The target is an N-formylglutamate amidohydrolase from Candidatus Dojkabacteria, or possibly one domain of it, and the binder is a 119-residue nanobody.

Target sequence: MKRNEYVEIIEGRIPVLLSAPHVYPHRRPSLTLSYKGGEEFTDMIVREICGNTGAWGIIQAKETPFDPNYHKIMDNPYKEAVAQIIKIGNITKFLDIHGLNLSNEYDLGIYYPSKYFKSINLSKDISNAVDKGKLRGINSCIFRLNDDLEETLGEYVASELKVPSVQLEVARYIRESDKLRNAFIGNLSEYVLL

Starting nanobody: QVQLQESGGGLVQSGGSLRLSCAASRNISEFFVMGWYRQAPGNQRELVASISSTGRTNYVDSVKGRFTISRDIAENTVYLQMNSLNPEDTAVYYCKGSRIESSVYLEYWGKGTQVTVSS

A model of the two together, with the target as the first chain:
């Protein structure tokens, strides 16, 4: 018996799962020379929302030799764990927390998979929920994921498991600021508790 | 404590067949996914085939059409039928089961069974 070292799970009591699959650096086998840096503070966002709400959490626990978010890896313990939590927790919403770099023209990207219609509604609900308080006026953009089934976590969860899902890309300046990060956590926590 | 026990390995000529068995000490439907891995000398352990709790199977490309993973829930056993074996299939084969217990992702491994394919 062995604990998987790449996957950290936060037990929840409500049917919402939050994920931070890119906390640490990772390799993408389809880009053999590509080494991706971590998306800082995404773990803190997941941990604090789970603490505030009782939602389930899953977090990349250390640097991985694979991309936890990538569809083409057959041996992906992170993806396996997501699927198990969805069954165990009777999960009805999946929120995948990621980071944007500073060069984007928007503050929050909300990507919904098109293979399950309820994901569109989830994306709109989150866009509205974040745009208040200290984050009033946040530039949120909603994007459809490519219909070609990229097998990202969100696409997998929506298409295979029939659970509404979104991938949230949070700007670095929001993640790095205690004030703005805490406002994002608070706003999203209120939505999760509804 | 869950235990996994592999059997069915051995020496076989190229073109031959073997069936590996993985007996579990606990109901195999309690695992979310079970799989077979193999490790040749000097290589990393690699996934060969997996089967989910709902019966969905996956295979690495090098074994598609030659290997079949299956399970018998009543016997608490997972099988790997290996046909058209070639020397590149020579390895120690390991059974793995995974599940979440008390919010911890746990992996259970057998001790392995040697498969040797002669030319």

Both chains are numbered sequentially, without an antibody numbering scheme. The site comprises the target's N-terminal segment (M1 to E11), a loop around M74 and D75, a helix spanning P77 to I88, and a flank near E160. All structures are computed, and each effect on binding is a judgment drawn from the modelled interface rather than a measurement. Each step mutates the parent sequence, meaning the best design so far.

## Step 1: S53A+Y105N

S53A+Y105N likely disfavors complex formation, and strongly. No reliable binding mode emerges. In the parent sequence, CDR2 residue S53 only grazes target K87, whereas Y105 in CDR3 pairs its backbone with target N4, rests against P77 and A81, and hydrogen-bonds to E80. Asparagine cannot cover the same surface, which makes loss of the ring the more plausible cause.

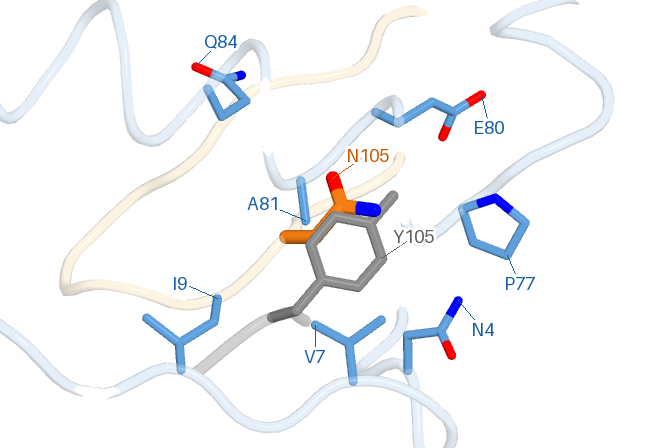
Y105N near target N4, P77, E80 and A81, with the old side chain gray, the new one orange and target residues blue. Only one of the repeated predictions is pictured each time, with dashes for its possible hydrogen bonds; only those that persist from model to model count as bonds in the text.

## Step 2: N58L+S103P+L106A

Under N58L+S103P+L106A, the interface is predicted to become much weaker, with no dependable pose. Binder N58 originally lies against target M74, S103 hydrogen-bonds to E11, and L106 covers M1 and R3. Proline may constrain CDR3, and alanine offers less nonpolar surface than leucine, but these effects cannot be separated.

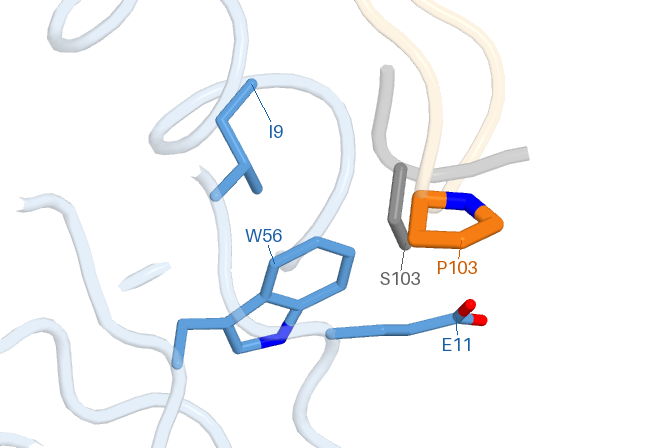
S103P, overlaid on the earlier design's pose, near target I9, E11 and W56.

## Step 3: K96N+S103R

Against the parent sequence, K96N+S103R loses heavily on predicted affinity, and its placement is uncertain. Binder K96 has only marginal contact with target D75 and E80, yet its charge may complement that acidic pair. Arginine at 103 could in principle pair with target E11, but may be too bulky.

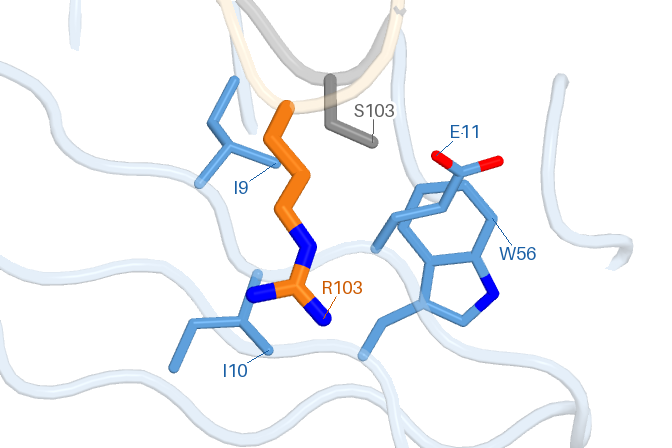
S103R beside target I9, I10, E11 and W56.

## Step 4: V33S+Y105F

The modelled effect of V33S+Y105F is to boost binding. In CDR1, S33 forms a hydrogen bond to target E80 where valine only touched it. F105 gives up tyrosine's hydrogen bond to E80 but keeps the backbone pairing with N4 and packs against N4, E80 and A81. The carboxylate thus changes partners, suggesting that the ring at 105 matters more than its hydroxyl. This variant becomes the parent sequence.

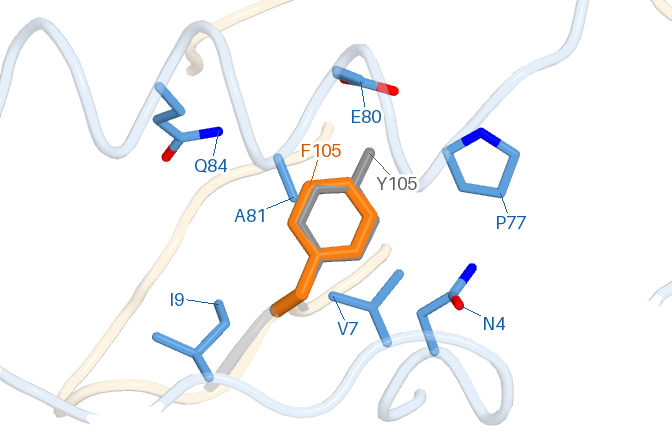
Y105F among target N4, P77, E80 and A81.

## Step 5: F32S+I100Y

With F32S+I100Y, the target is expected to find the nanobody a far looser partner, and no convincing complex forms. Binder F32 had rested on the helix at E80, A83 and Q84, while I100 sat among target I9, I85 and I88 and made a backbone hydrogen bond to Q84. Serine removes a ring's worth of contact, and tyrosine may fit poorly in this aliphatic patch.

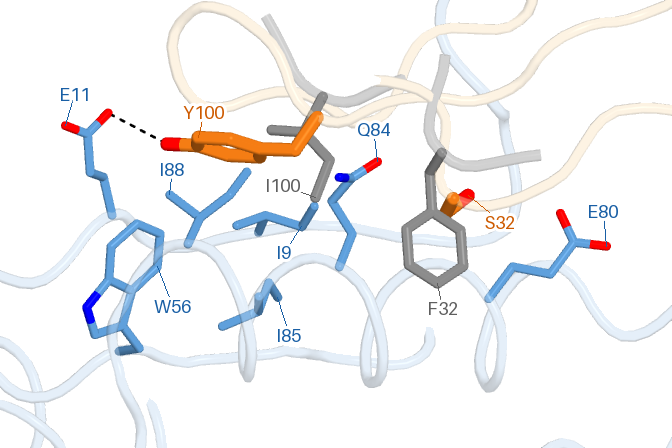
I100Y and F32S with target I9, E80, Q84, I85 and I88.

## Step 6: F32Y+S98I+S103Q

F32Y+S98I+S103Q sharply decreases computed affinity, leaving the pose unresolved. In the parent sequence, S98 in CDR3 hydrogen-bonds to target E80, which an isoleucine side chain cannot do. Enlarging F32 against the helix, or S103 beside target E11, may also contribute.

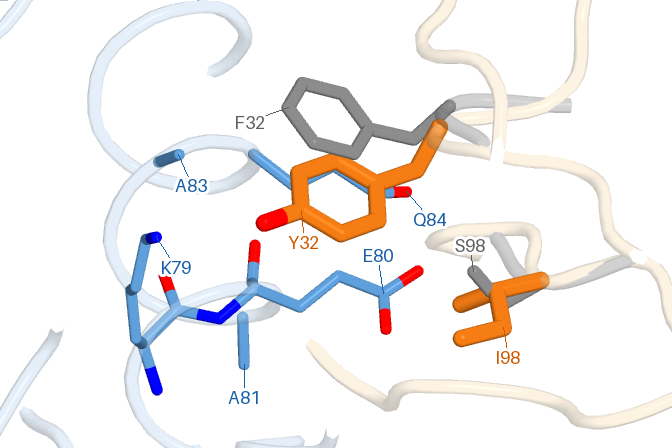
F32Y and S98I, overlaid on the earlier design's pose, near target E80, A83 and Q84.

## Step 7: N58D+S98N+L106E

N58D+S98N+L106E likely disfavors complex formation by a wide margin, again without a reliable pose. Asparagine may not reproduce the short hydrogen bond from S98 to target E80. Glutamate at 106 replaces leucine's nonpolar contact with target M1 and R3 by a charge, and D58 adds another where asparagine met M74.

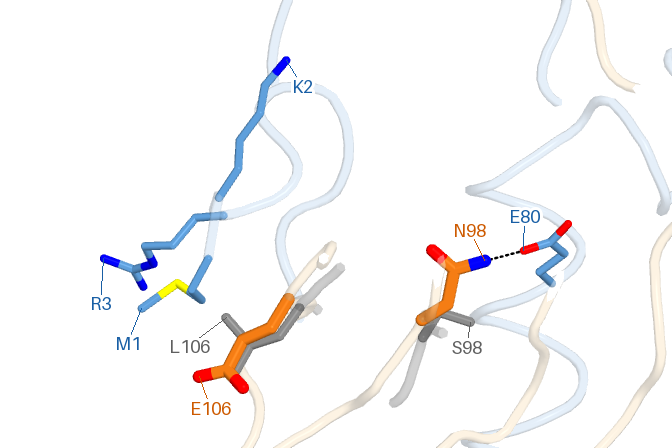
S98N and L106E with target M1, K2, R3 and E80.

## Step 8: F32L+F105T

Under F32L+F105T, the modelled interface becomes far weaker and cannot be placed with confidence. Two rings disappear from the target helix, one over A83 and Q84, the other over E80 and A81. As in step 1, a small polar residue at 105 accompanies the loss, though F32L may share responsibility.

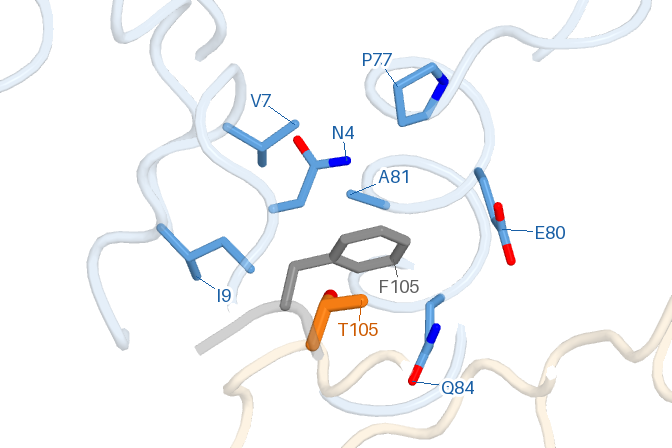
F105T, overlaid on the earlier design's pose, near target N4, P77, E80 and A81.

## Step 9: I100N+S103H

The I100N+S103H variant falls far behind the parent sequence in predicted affinity and has no settled binding mode. Asparagine brings an amide to the target's I9, I85 and I88, which probably compensate poorly for the water it must shed. Histidine also adds bulk where serine bonded to E11.

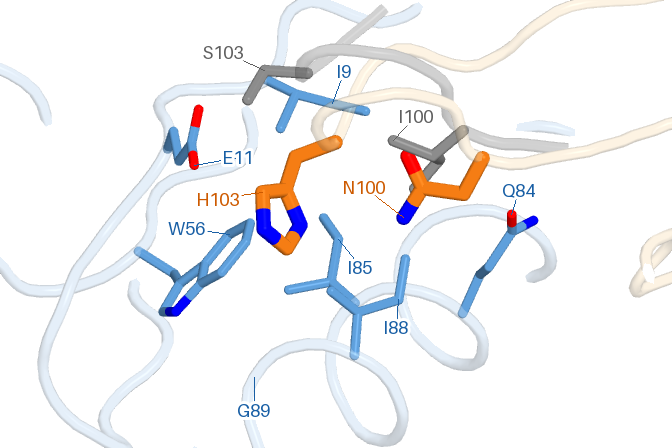
I100N and S103H, overlaid on the earlier design's pose, near target I9, E11, I85 and I88.

## Step 10: S98R+I100W

S98R+I100W greatly reduces computed binding, and no credible pose results. Although arginine complements the charge of target E80, it is much longer than the serine that bonded there. Tryptophan is hydrophobic but may overfill the space I100 occupied, suggesting that shape matters alongside chemistry.

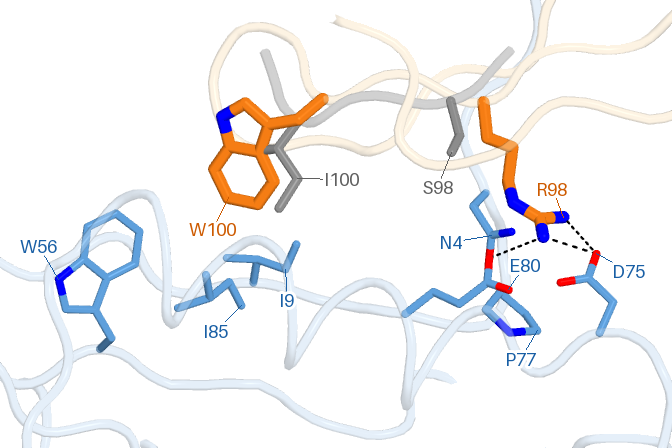
I100W and S98R with target I9, D75, E80 and I85.

## Step 11: S103N+E107I

Given S103N+E107I, the target is predicted to meet a much looser partner. N103 preserves the hydrogen bond to target E11 and adds packing. I107 retains the backbone pairing with target K2 and still touches N4, but loses glutamate's hydrogen bond to N4, a plausible cost. Framework residue Y37 also stops packing against target D75.

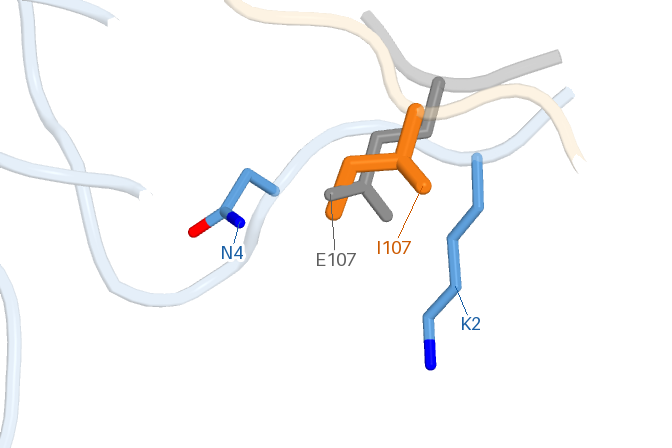
E107I beside target K2 and N4.

## Step 12: R99A+S103A

R99A+S103A increases the binder's predicted affinity. R99 only brushed target Q84, and A99 makes no lasting contact. A103 rests against target E11 without serine's hydrogen bond, so that bond appears dispensable. Elsewhere, binder R56 loses its salt bridge to E160, and I100 loses its backbone bond to Q84 and its contact with I85. These losses leave the improvement unexplained. Both mutations are carried forward.

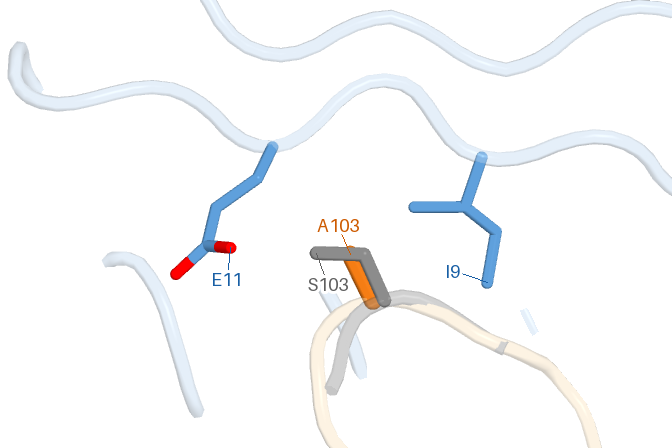
S103A beside target I9 and E11.

## Step 13: S29L+T57I+N58D

S29L+T57I+N58D likely favors complex formation. Binder positions 29 and 57 make no persistent target contact before or after, and D58 lies against M74 as asparagine did. The gain may be indirect: binder S53 now hydrogen-bonds to target E80 through backbone and side chain and packs against Q84. Meanwhile F32 loses contact with E80 and Q84, and Y37 its hydrogen bond to D75. N58D is tolerated here, which points toward the other mutations of step 7. All three enter the parent sequence.

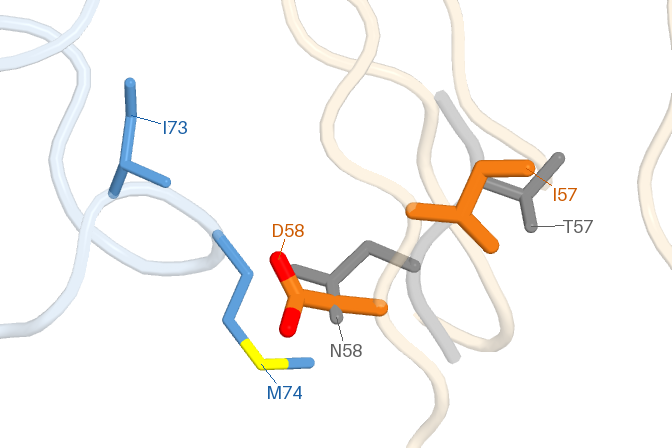
N58D and T57I near target I73 and M74.

## Step 14: T54V+Y108R

Under T54V+Y108R, the interface is expected to become much weaker. In CDR2, T54 touched target L161, whereas valine makes no stable contact. R108 still meets target M1, as tyrosine did. Binder R56 regains its salt bridge to E160, but S53 loses both hydrogen bonds to E80 and S33 its packing there. Removing threonine's hydroxyl may shift CDR2, although Y108R cannot be excluded.

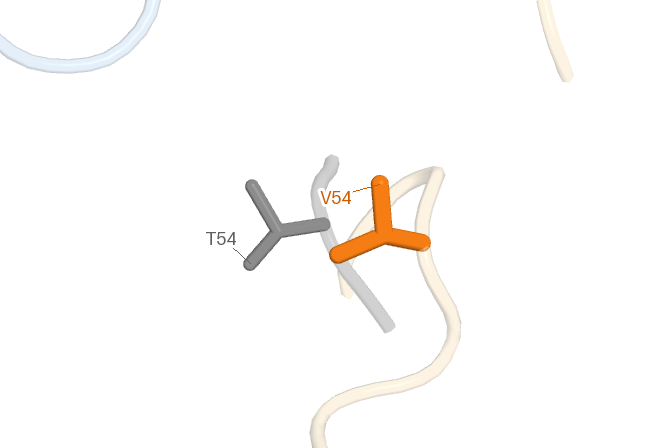
T54V, with the old binder overlaid on the new pose and no target residue close enough to draw.

## Step 15: E30R+V104L+L106F

Compared with the parent sequence, E30R+V104L+L106F loses substantially on modelled affinity. Binder R30 gains a backbone hydrogen bond to target K87, which E30 hardly reached, but brings a like charge near it. L104 still contacts target R3, and F106 both M1 and R3. Binder S53 slips from Q84 and I100 from A81, so the larger residues may displace the nanobody from the helix.

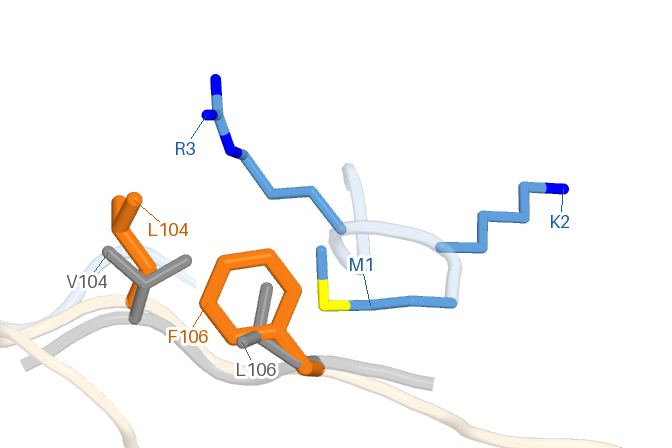
L106F and V104L against target M1, K2 and R3.

## The final design and the target's preferences

The best design comes from step 13 and carries S29L+V33S+T57I+N58D+R99A+S103A+Y105F. It is predicted to bind far better than the start, with a confidently modelled interface.

Final nanobody: QVQLQESGGGLVQSGGSLRLSCAASRNILEFFSMGWYRQAPGNQRELVASISSTGRIDYVDSVKGRFTISRDIAENTVYLQMNSLNPEDTAVYYCKGSAIESAVFLEYWGKGTQVTVSS

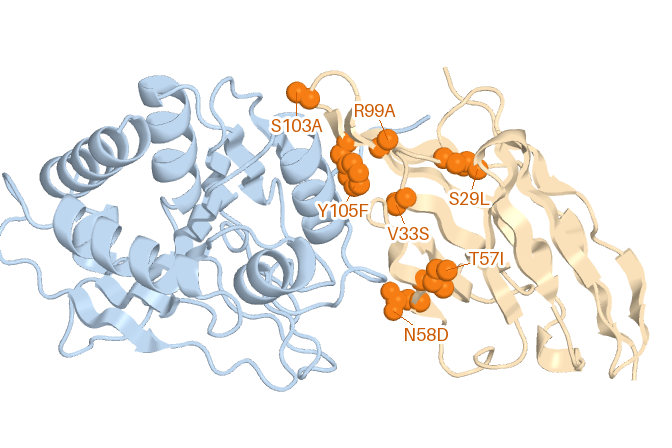
The final complex, with the target pale blue, the binder pale orange and side chains that differ from the start as orange spheres.

Because mutations always come in groups, preferences at single positions remain inferences. The predictions favor a CDR3 that pairs its backbone with target K2 and N4 through F105 and E107, with the glutamate also bonding to N4. They favor an aromatic ring at 105 over target P77, E80 and A81, isoleucine at 100 against I9, I85 and I88, and the original V104, L106 and Y108 along M1 and R3.

Serines at binder positions 33, 53 and 98 suit the helix around target E80 and Q84. In CDR2, T54 against target L161 appears worth keeping, while R56 ends up paired with E151 and D58 rests on M74. Alanine suffices at 99 and 103.

The predictions argue against small polar residues at 105, polar or aromatic replacements for I100, bulk at 98 or 103, and replacing F32. Added charge near an oppositely charged target residue is no assurance of tighter predicted binding.